The target was the delta subunit of Streptococcus ATP synthase, or possibly one domain of it, with the sequence: MDKKEMLLVDSYAAPFVQLVIEKNQSQLVFPIMDQVLDLVAETQLTGFLNNIAVPKDKKAEILQSFLPTGSELVDHLFKVLIQNQREELLEAILKESLSRLEVETNMFEVILESAYALSEEQLAALLPLVQEKMKIGVRTVRQVIDQDLIGGFVITANHKRIDASIRNQLQTVKEKMK

The starting design was a 68-residue minibinder with the sequence: NFEKLILRLKILMMFYNFFKEELEKMGDDDEEAEEIMEKLEILAKKIEKIKKKIKREKKKKKKKKKKQ

Predicted starting complex, target first:
Amino acid sequence: MDKKEMLLVDSYAAPFVQLVIEKNQSQLVFPIMDQVLDLVAETQLTGFLNNIAVPKDKKAEILQSFLPTGSELVDHLFKVLIQNQREELLEAILKESLSRLEVETNMFEVILESAYALSEEQLAALLPLVQEKMKIGVRTVRQVIDQDLIGGFVITANHKRIDASIRNQLQTVKEKMK
Amino acid sequence: NFEKLILRLKILMMFYNFFKEELEKMGDDDEEAEEIMEKLEILAKKIEKIKKKIKREKKKKKKKKKKQ
Repeated sequence: MDKKEMLLVDSYAAPFVQLVIEKNQSQLVFPIMDQVLDLVAETQLTGFLNNIAVPKDKKAEILQSFLPTGSELVDHLFKVLIQNQREELLEAILKESLSRLEVETNMFEVILESAYALSEEQLAALLPLVQEKMKIGVRTVRQVIDQDLIGGFVITANHKRIDASIRNQLQTVKEKMK
Repeated sequence: NFEKLILRLKILMMFYNFFKEELEKMGDDDEEAEEIMEKLEILAKKIEKIKKKIKREKKKKKKKKKKQ
């Protein structure tokens, strides 16, 4: 994304995020933005919206089909993008808005890497430790399977990482044996 | 979610109709026509799968309504 487009995306995302925070609606807006972003990815909508052969009224019609989203603030954002003929920026604006909201609320997606999927009991025991160690709230958890870990887990959130894998523990044992 | 399936179907059908109209404008010798036909085939398969899911969800809703 070039510098000019980044500035334009910011010009939509910043005021939207400010309103969500002022109205204390982040808990409502988080799942709505996740759902829209999932649908945009599943249909490859951004590619269609960037296609110059697609008439402007078709691009507007597609965004209108999301309304009502469940949030008046999200609905207003969609309507502004339609009015300004900037439908192609929807995905970028929602991603930037999501990132800003995570920082402002201190509620983050936690990426959990493990050799095997953790049980519900293991997750329930782990999340309070993540919150305490990283000083964050957990908005959602994304599990990623990586068998190279051998066992244990790696937690990533807010650009911080906790490596409690067996791979790492074996390295610690080697250091102690020196 | 039933409403998410309906919306996905609507969006994919809009894509399908757009590419179908583009193909109808092309001559037999247009080199882009093969790419568009492939897109239409992929879209048609996705649309059919979603229509089947919607039909199953309608049956579930009809059964719940009778139990009320």

The site on the target was largely helical. Its hydrophobic surface was formed by Leu39, Leu45, Phe48, Ile62 and Phe66, together with Val54 and Pro55 from a loop, and its polar groups included Glu42, Thr43, Glu61 and Ser65. The binder lay against this site with its first helix, making contacts from Lys4 to Phe19. Every structure and every effect on binding described here came from computational prediction, and none was measured. At each step, one or two mutations were made in the best design so far, called the parent sequence, and the result was compared with it.

The first step put isoleucine in place of the binder's Lys10, and was predicted to impair binding severely. The lysine had rested against target Ser65, whereas the mutant could not be placed on the target with any confidence. So modest a contact did not account for so large a loss. Possibly a flexible, polar side chain suited this position better than a stiff, branched, hydrophobic one.

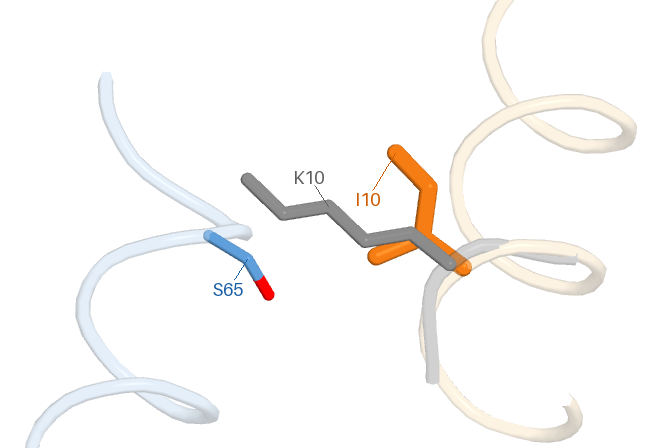
Isoleucine (orange) in place of binder Lys10 (gray), with target Ser65 in blue. The close-ups each come from a single predicted structure, whose polar contacts are dashed; only those that persist from model to model count as bonds in the text.

With leucine in place of Phe15, the binder was predicted to bind about as well as the parent sequence, which was retained. The phenylalanine had touched target Thr43, Leu45, Phe48 and Ile62, and the smaller leucine reached only Phe48. Elsewhere, binder Lys4 traded its salt bridge with target Glu42 for contact with target Gln35, and binder Arg8 moved off target Leu39. Lys46, in the binder's second helix, gained a hydrogen bond to the backbone of target Glu42. Either the aromatic ring contributed less than its contacts suggested, or these rearrangements made up for its loss.

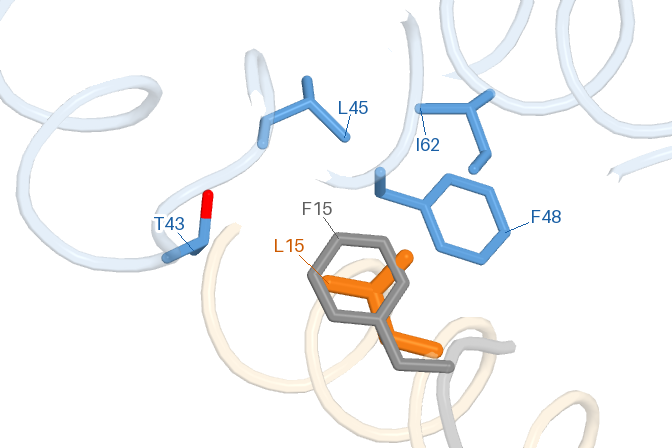
Leucine in place of binder Phe15, with target Thr43, Leu45, Phe48 and Ile62.

Glutamine in place of Phe15 was predicted to improve binding greatly, and this design became the parent sequence. Like leucine, glutamine kept the contact with target Phe48 and gave up those with Leu45 and Ile62, and binder Lys4 again lost its salt bridge to target Glu42. Unlike leucine, it formed a hydrogen bond to the backbone of target Thr43. That bond was the likeliest source of the gain, since an amide can satisfy a polar backbone group that a hydrocarbon side chain can only cover.

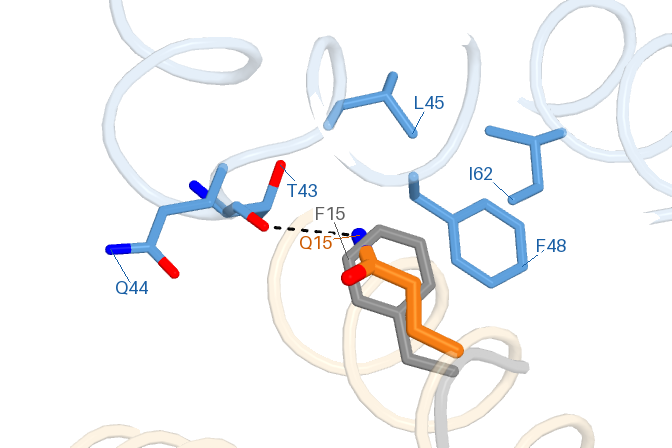
Glutamine in place of binder Phe15, with target Thr43, Gln44, Leu45, Phe48 and Ile62.

The next step, glycine in place of Ile11, was expected to hurt badly and was not carried forward. The isoleucine had sat in the middle of the binding face against target Leu39, Thr43 and Phe66, and without it no reliable bound arrangement emerged. Glycine has no side chain to fill that space and also tends to destabilize helices, so either effect could have contributed.

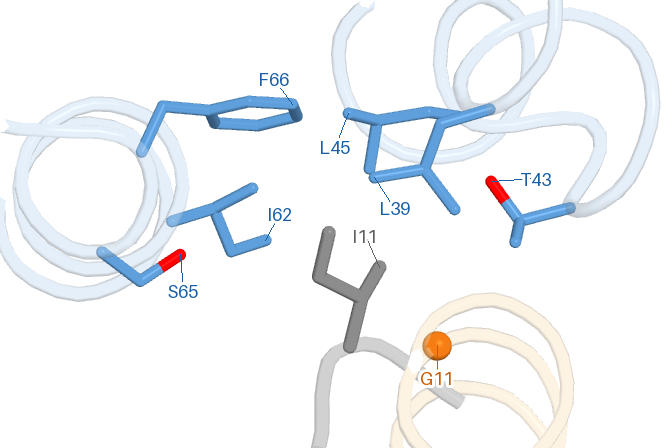
Glycine in place of binder Ile11, with nearby target residues including Leu39, Thr43 and Phe66.

A design with threonine in place of Ile11 and asparagine in place of Gln15 was predicted to bind far more weakly, and was discarded. Its position on the target was too uncertain for new contacts to be assigned. Threonine would have brought a hydroxyl toward target Leu39 and Phe66, while asparagine, one methylene shorter than glutamine, might have fallen short of the backbone of target Thr43. Because the mutations came together, the loss could not be attributed to either alone.

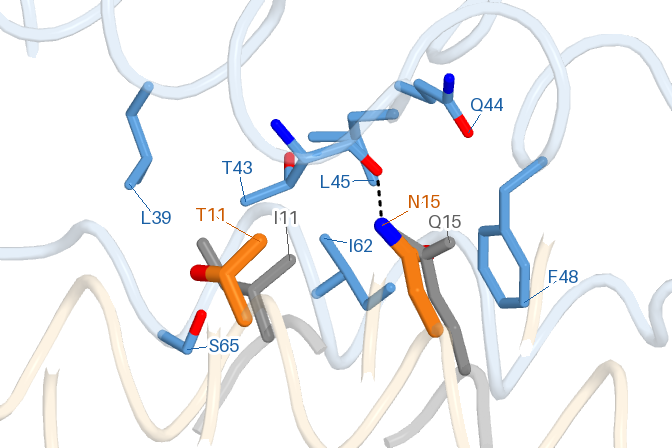
Threonine in place of binder Ile11 and asparagine in place of binder Gln15, with target residues including Leu39, Thr43 and Phe48.

Tyrosine in place of Arg8 left predicted binding essentially unchanged, so the parent sequence stood. The arginine had lain along target Leu39 and Glu42 and formed a salt bridge with the latter. Tyrosine preserved the packing on both without the charge pair, and binder Phe18 picked up a contact with target Ala53. The salt bridge therefore seemed dispensable, at least when a large neutral side chain covered the same surface.

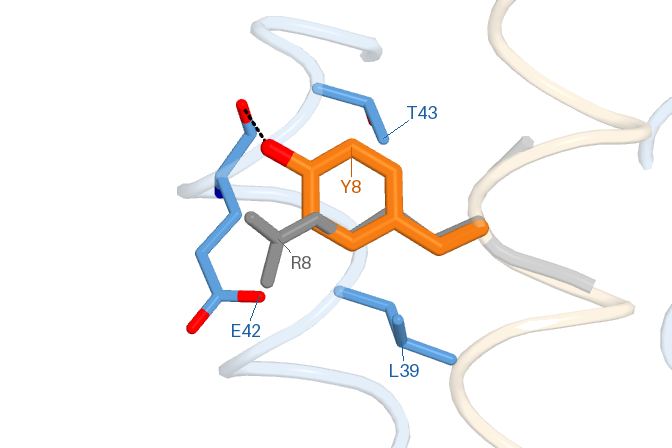
Tyrosine in place of binder Arg8, with target Leu39, Glu42 and Thr43.

Glutamate in place of both Lys4 and Arg8 was predicted to impair binding, and neither mutation was kept. Binder Glu4 stayed against target Gln35, as the lysine had, and added a hydrogen bond to it. Binder Glu8 still touched target Leu39, but now held a negative charge close to target Glu42, where there had been a salt bridge. Repulsion between these carboxylates was a plausible cause, although the mutation at position 4 may have played a part.

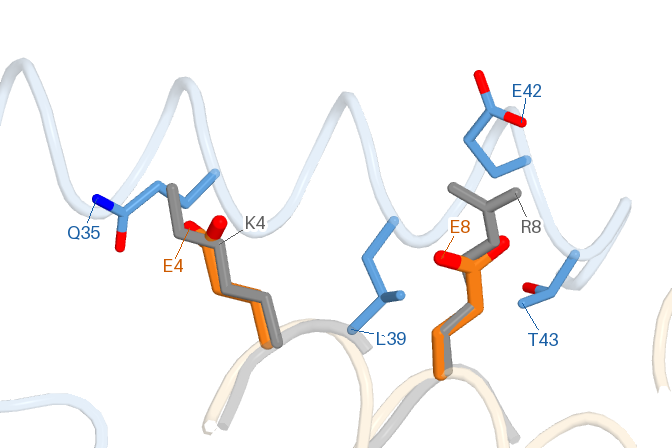
Glutamate in place of binder Lys4 and Arg8, with target Gln35, Leu39, Glu42 and Thr43.

With glycine in place of Met14, the design was predicted to bind worse and was set aside. The long methionine side chain had extended across target Glu61 and Ile62, whereas glycine only grazed target Phe48. Binder Phe18 gained a contact with target Ala53, but this apparently could not offset the lost packing and any loosening of the helix.

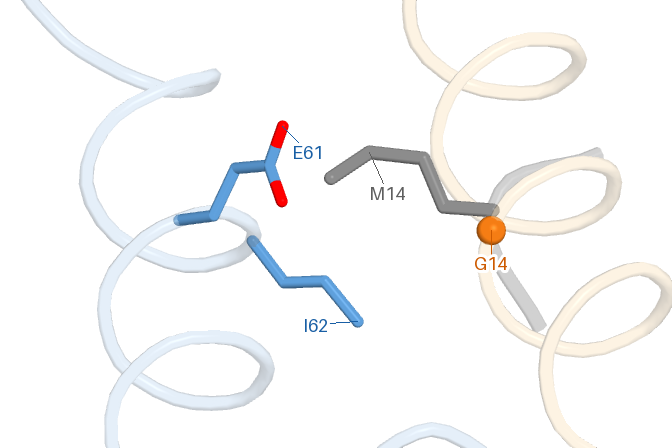
Glycine in place of binder Met14, with target Glu61 and Ile62.

Histidine in place of Lys4, together with lysine in place of Arg8, gave a design that was predicted to bind more tightly and became the parent sequence. Where binder Lys4 had leaned on target Gln35, His4 lay against target Leu39 and formed a hydrogen bond to target Glu42. Binder Lys8 did what the arginine had done, touching both of those residues and keeping the salt bridge. Target Glu42 thus had polar partners on successive turns of the binder helix. The contacts pointed toward the histidine as an explanation, but neither mutation was tried alone, so the gain belonged to the pair.

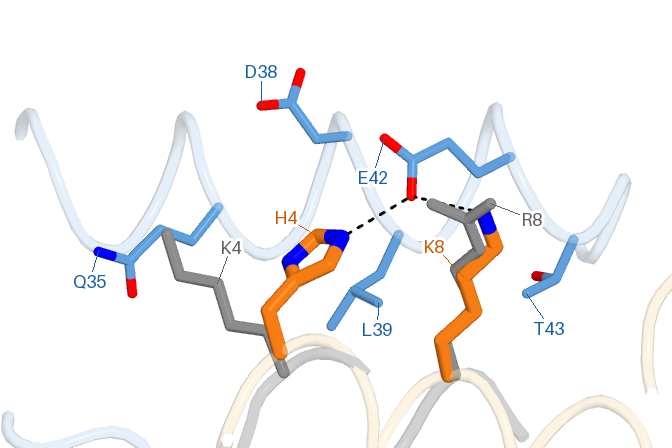
Histidine in place of binder Lys4 and lysine in place of binder Arg8, with target Gln35, Asp38, Leu39, Glu42 and Thr43.

The following step combined leucine in place of Ile11 with phenylalanine in place of the binder's Leu43, and was expected neither to help nor to hurt. Leu11 kept the isoleucine's contacts with target Thr43 and Phe66 and added target Ile62, while binder Gln15 reached target Leu45. In the binder's second helix, Leu43 had made no consistent contact, and the phenylalanine only brushed target Thr43 and Gln44. The extra contacts brought no predicted benefit, and the parent sequence was retained.

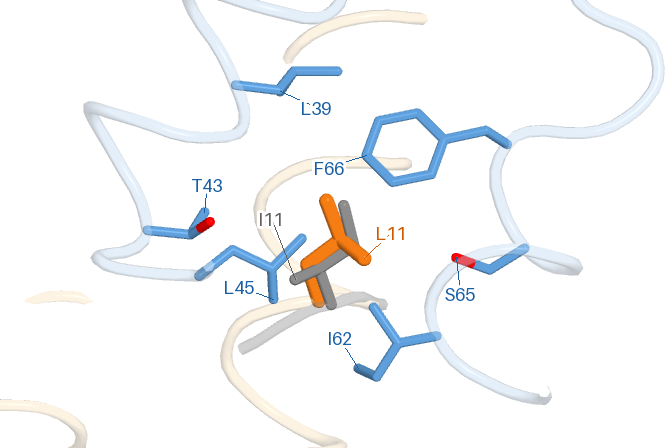
Leucine in place of binder Ile11, with target residues including Thr43, Leu45, Ile62 and Phe66.

Leucine in place of Phe18, with serine in place of the binder's Lys46, was predicted to impair binding severely, and the pair was dropped. Leu18 touched the same target residues as the phenylalanine, namely Phe48, Val54 and Pro55. Lys46 had made only glancing contact with target Glu42 and Gln44, and the serine made no lasting contact. These small differences did not explain the size of the effect. The broad ring may have fitted against the target loop better, or the lysine's charge may have mattered near target Glu42, but this step could not separate the two.

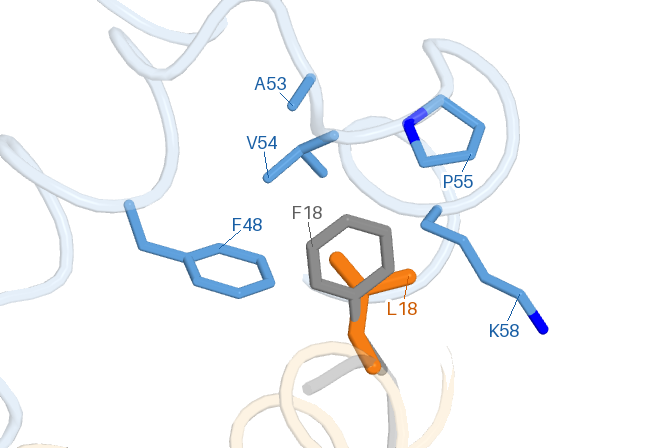
Leucine in place of binder Phe18, with target Phe48, Ala53, Val54, Pro55 and Lys58.

Putting leucine in place of Phe2 made no appreciable difference to predicted binding, and the phenylalanine stayed. Neither side chain, near the start of the binder's first helix, engaged the target consistently, which fitted a position outside the interface.

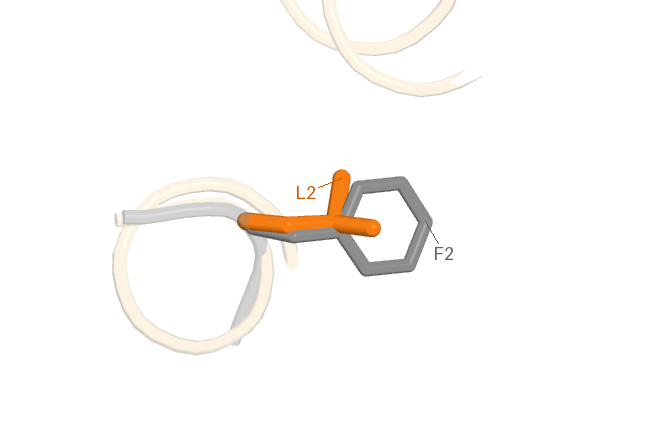
Leucine in place of binder Phe2, with no target residue near enough to be drawn.

Leucine in place of Ile11, this time alone, was predicted to bind about as tightly as the parent sequence and was not adopted. The leucine again added target Ile62 to the contacts with Thr43 and Phe66, and binder Phe18 gained target Ala53. Read alongside the glycine and threonine variants, this suggested that position 11 needed hydrophobic bulk but tolerated a change in branching.

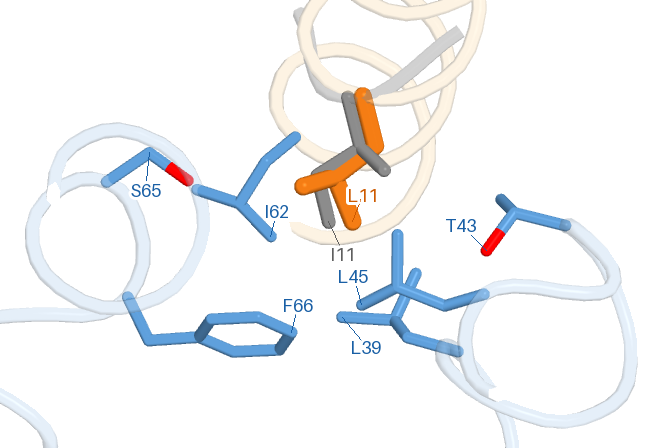
Leucine in place of binder Ile11, with target Leu39, Thr43, Leu45, Ile62, Ser65 and Phe66.

Glutamine in place of Lys10, paired with methionine in place of the binder's Ile42, was expected to have little effect, so the parent sequence stood. Gln10 touched target Ser65 more lightly than the lysine had. Met42, in the second helix, just reached target Gln44, whereas the isoleucine had had no regular partner on the target. Position 10 thus appeared not to require a positive charge, and the earlier result with isoleucine there more probably reflected its shape or hydrophobicity.

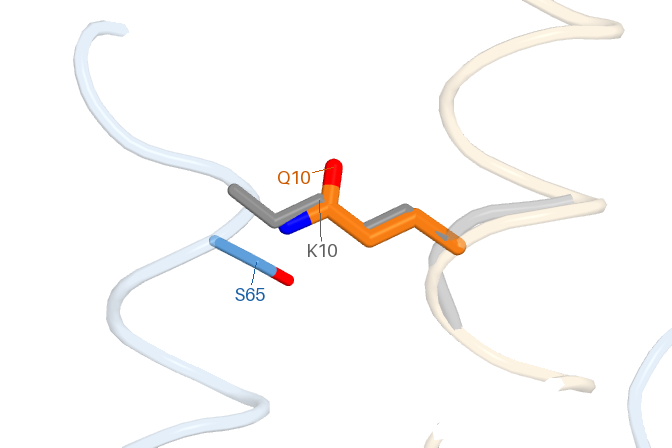
Glutamine in place of binder Lys10, with target Ser65.

On its own, methionine in place of the binder's Ile42 was predicted to leave binding much as it was, and it was not kept. Neither residue held a steady contact with the target. This made it less likely that the methionine had masked a cost of Gln10 in the preceding step.

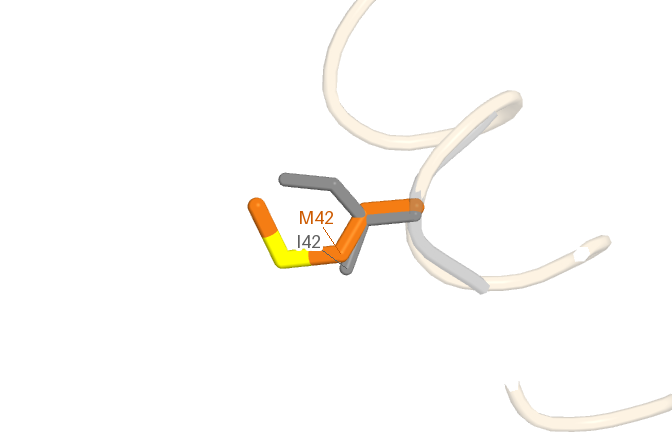
Methionine in place of binder Ile42, with no target residue near enough to be drawn.

The best design overall carried histidine in place of Lys4, lysine in place of Arg8 and glutamine in place of Phe15. It was predicted to bind far better than the starting design, and its interface was modelled with confidence. Its sequence was: NFEHLILKLKILMMQYNFFKEELEKMGDDDEEAEEIMEKLEILAKKIEKIKKKIKREKKKKKKKKKKQ

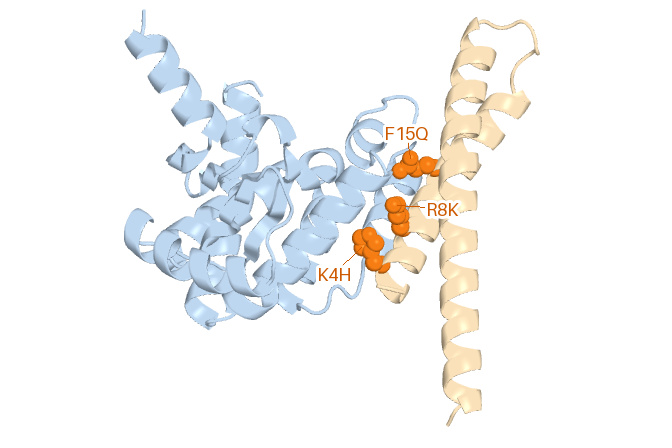
The final complex, with the target in pale blue, the binder in pale orange and the side chains that differ from the starting design as orange spheres.

Taken together, the predictions favored an interface carried by one face of the binder's first helix. Its hydrophobic center called for isoleucine or leucine at position 11, against target Thr43 and Phe66, and a substantial side chain such as methionine at position 14, over target Glu61 and Ile62. Phenylalanine at position 18, beside target Phe48, Val54 and Pro55, appeared worth keeping, although it was replaced only in a double mutant. Binder Leu7, Leu12 and Phe19 added further packing but were never varied.

Among the polar contacts, the clearest preference was for glutamine at position 15, where it could hydrogen-bond to the backbone of target Thr43. Histidine at position 4 and lysine at position 8 were favored as a pair around target Leu39 and Glu42, and position 10 accepted a flexible polar residue, either lysine or glutamine. The predictions argued against glycine at position 11 or 14 and isoleucine at position 10, and against the combinations of Glu4 with Glu8, Thr11 with Asn15, and Leu18 with Ser46. Hydrophobic exchanges at binder positions 2, 42 and 43, on or beyond the rim of the interface, offered no predicted gain.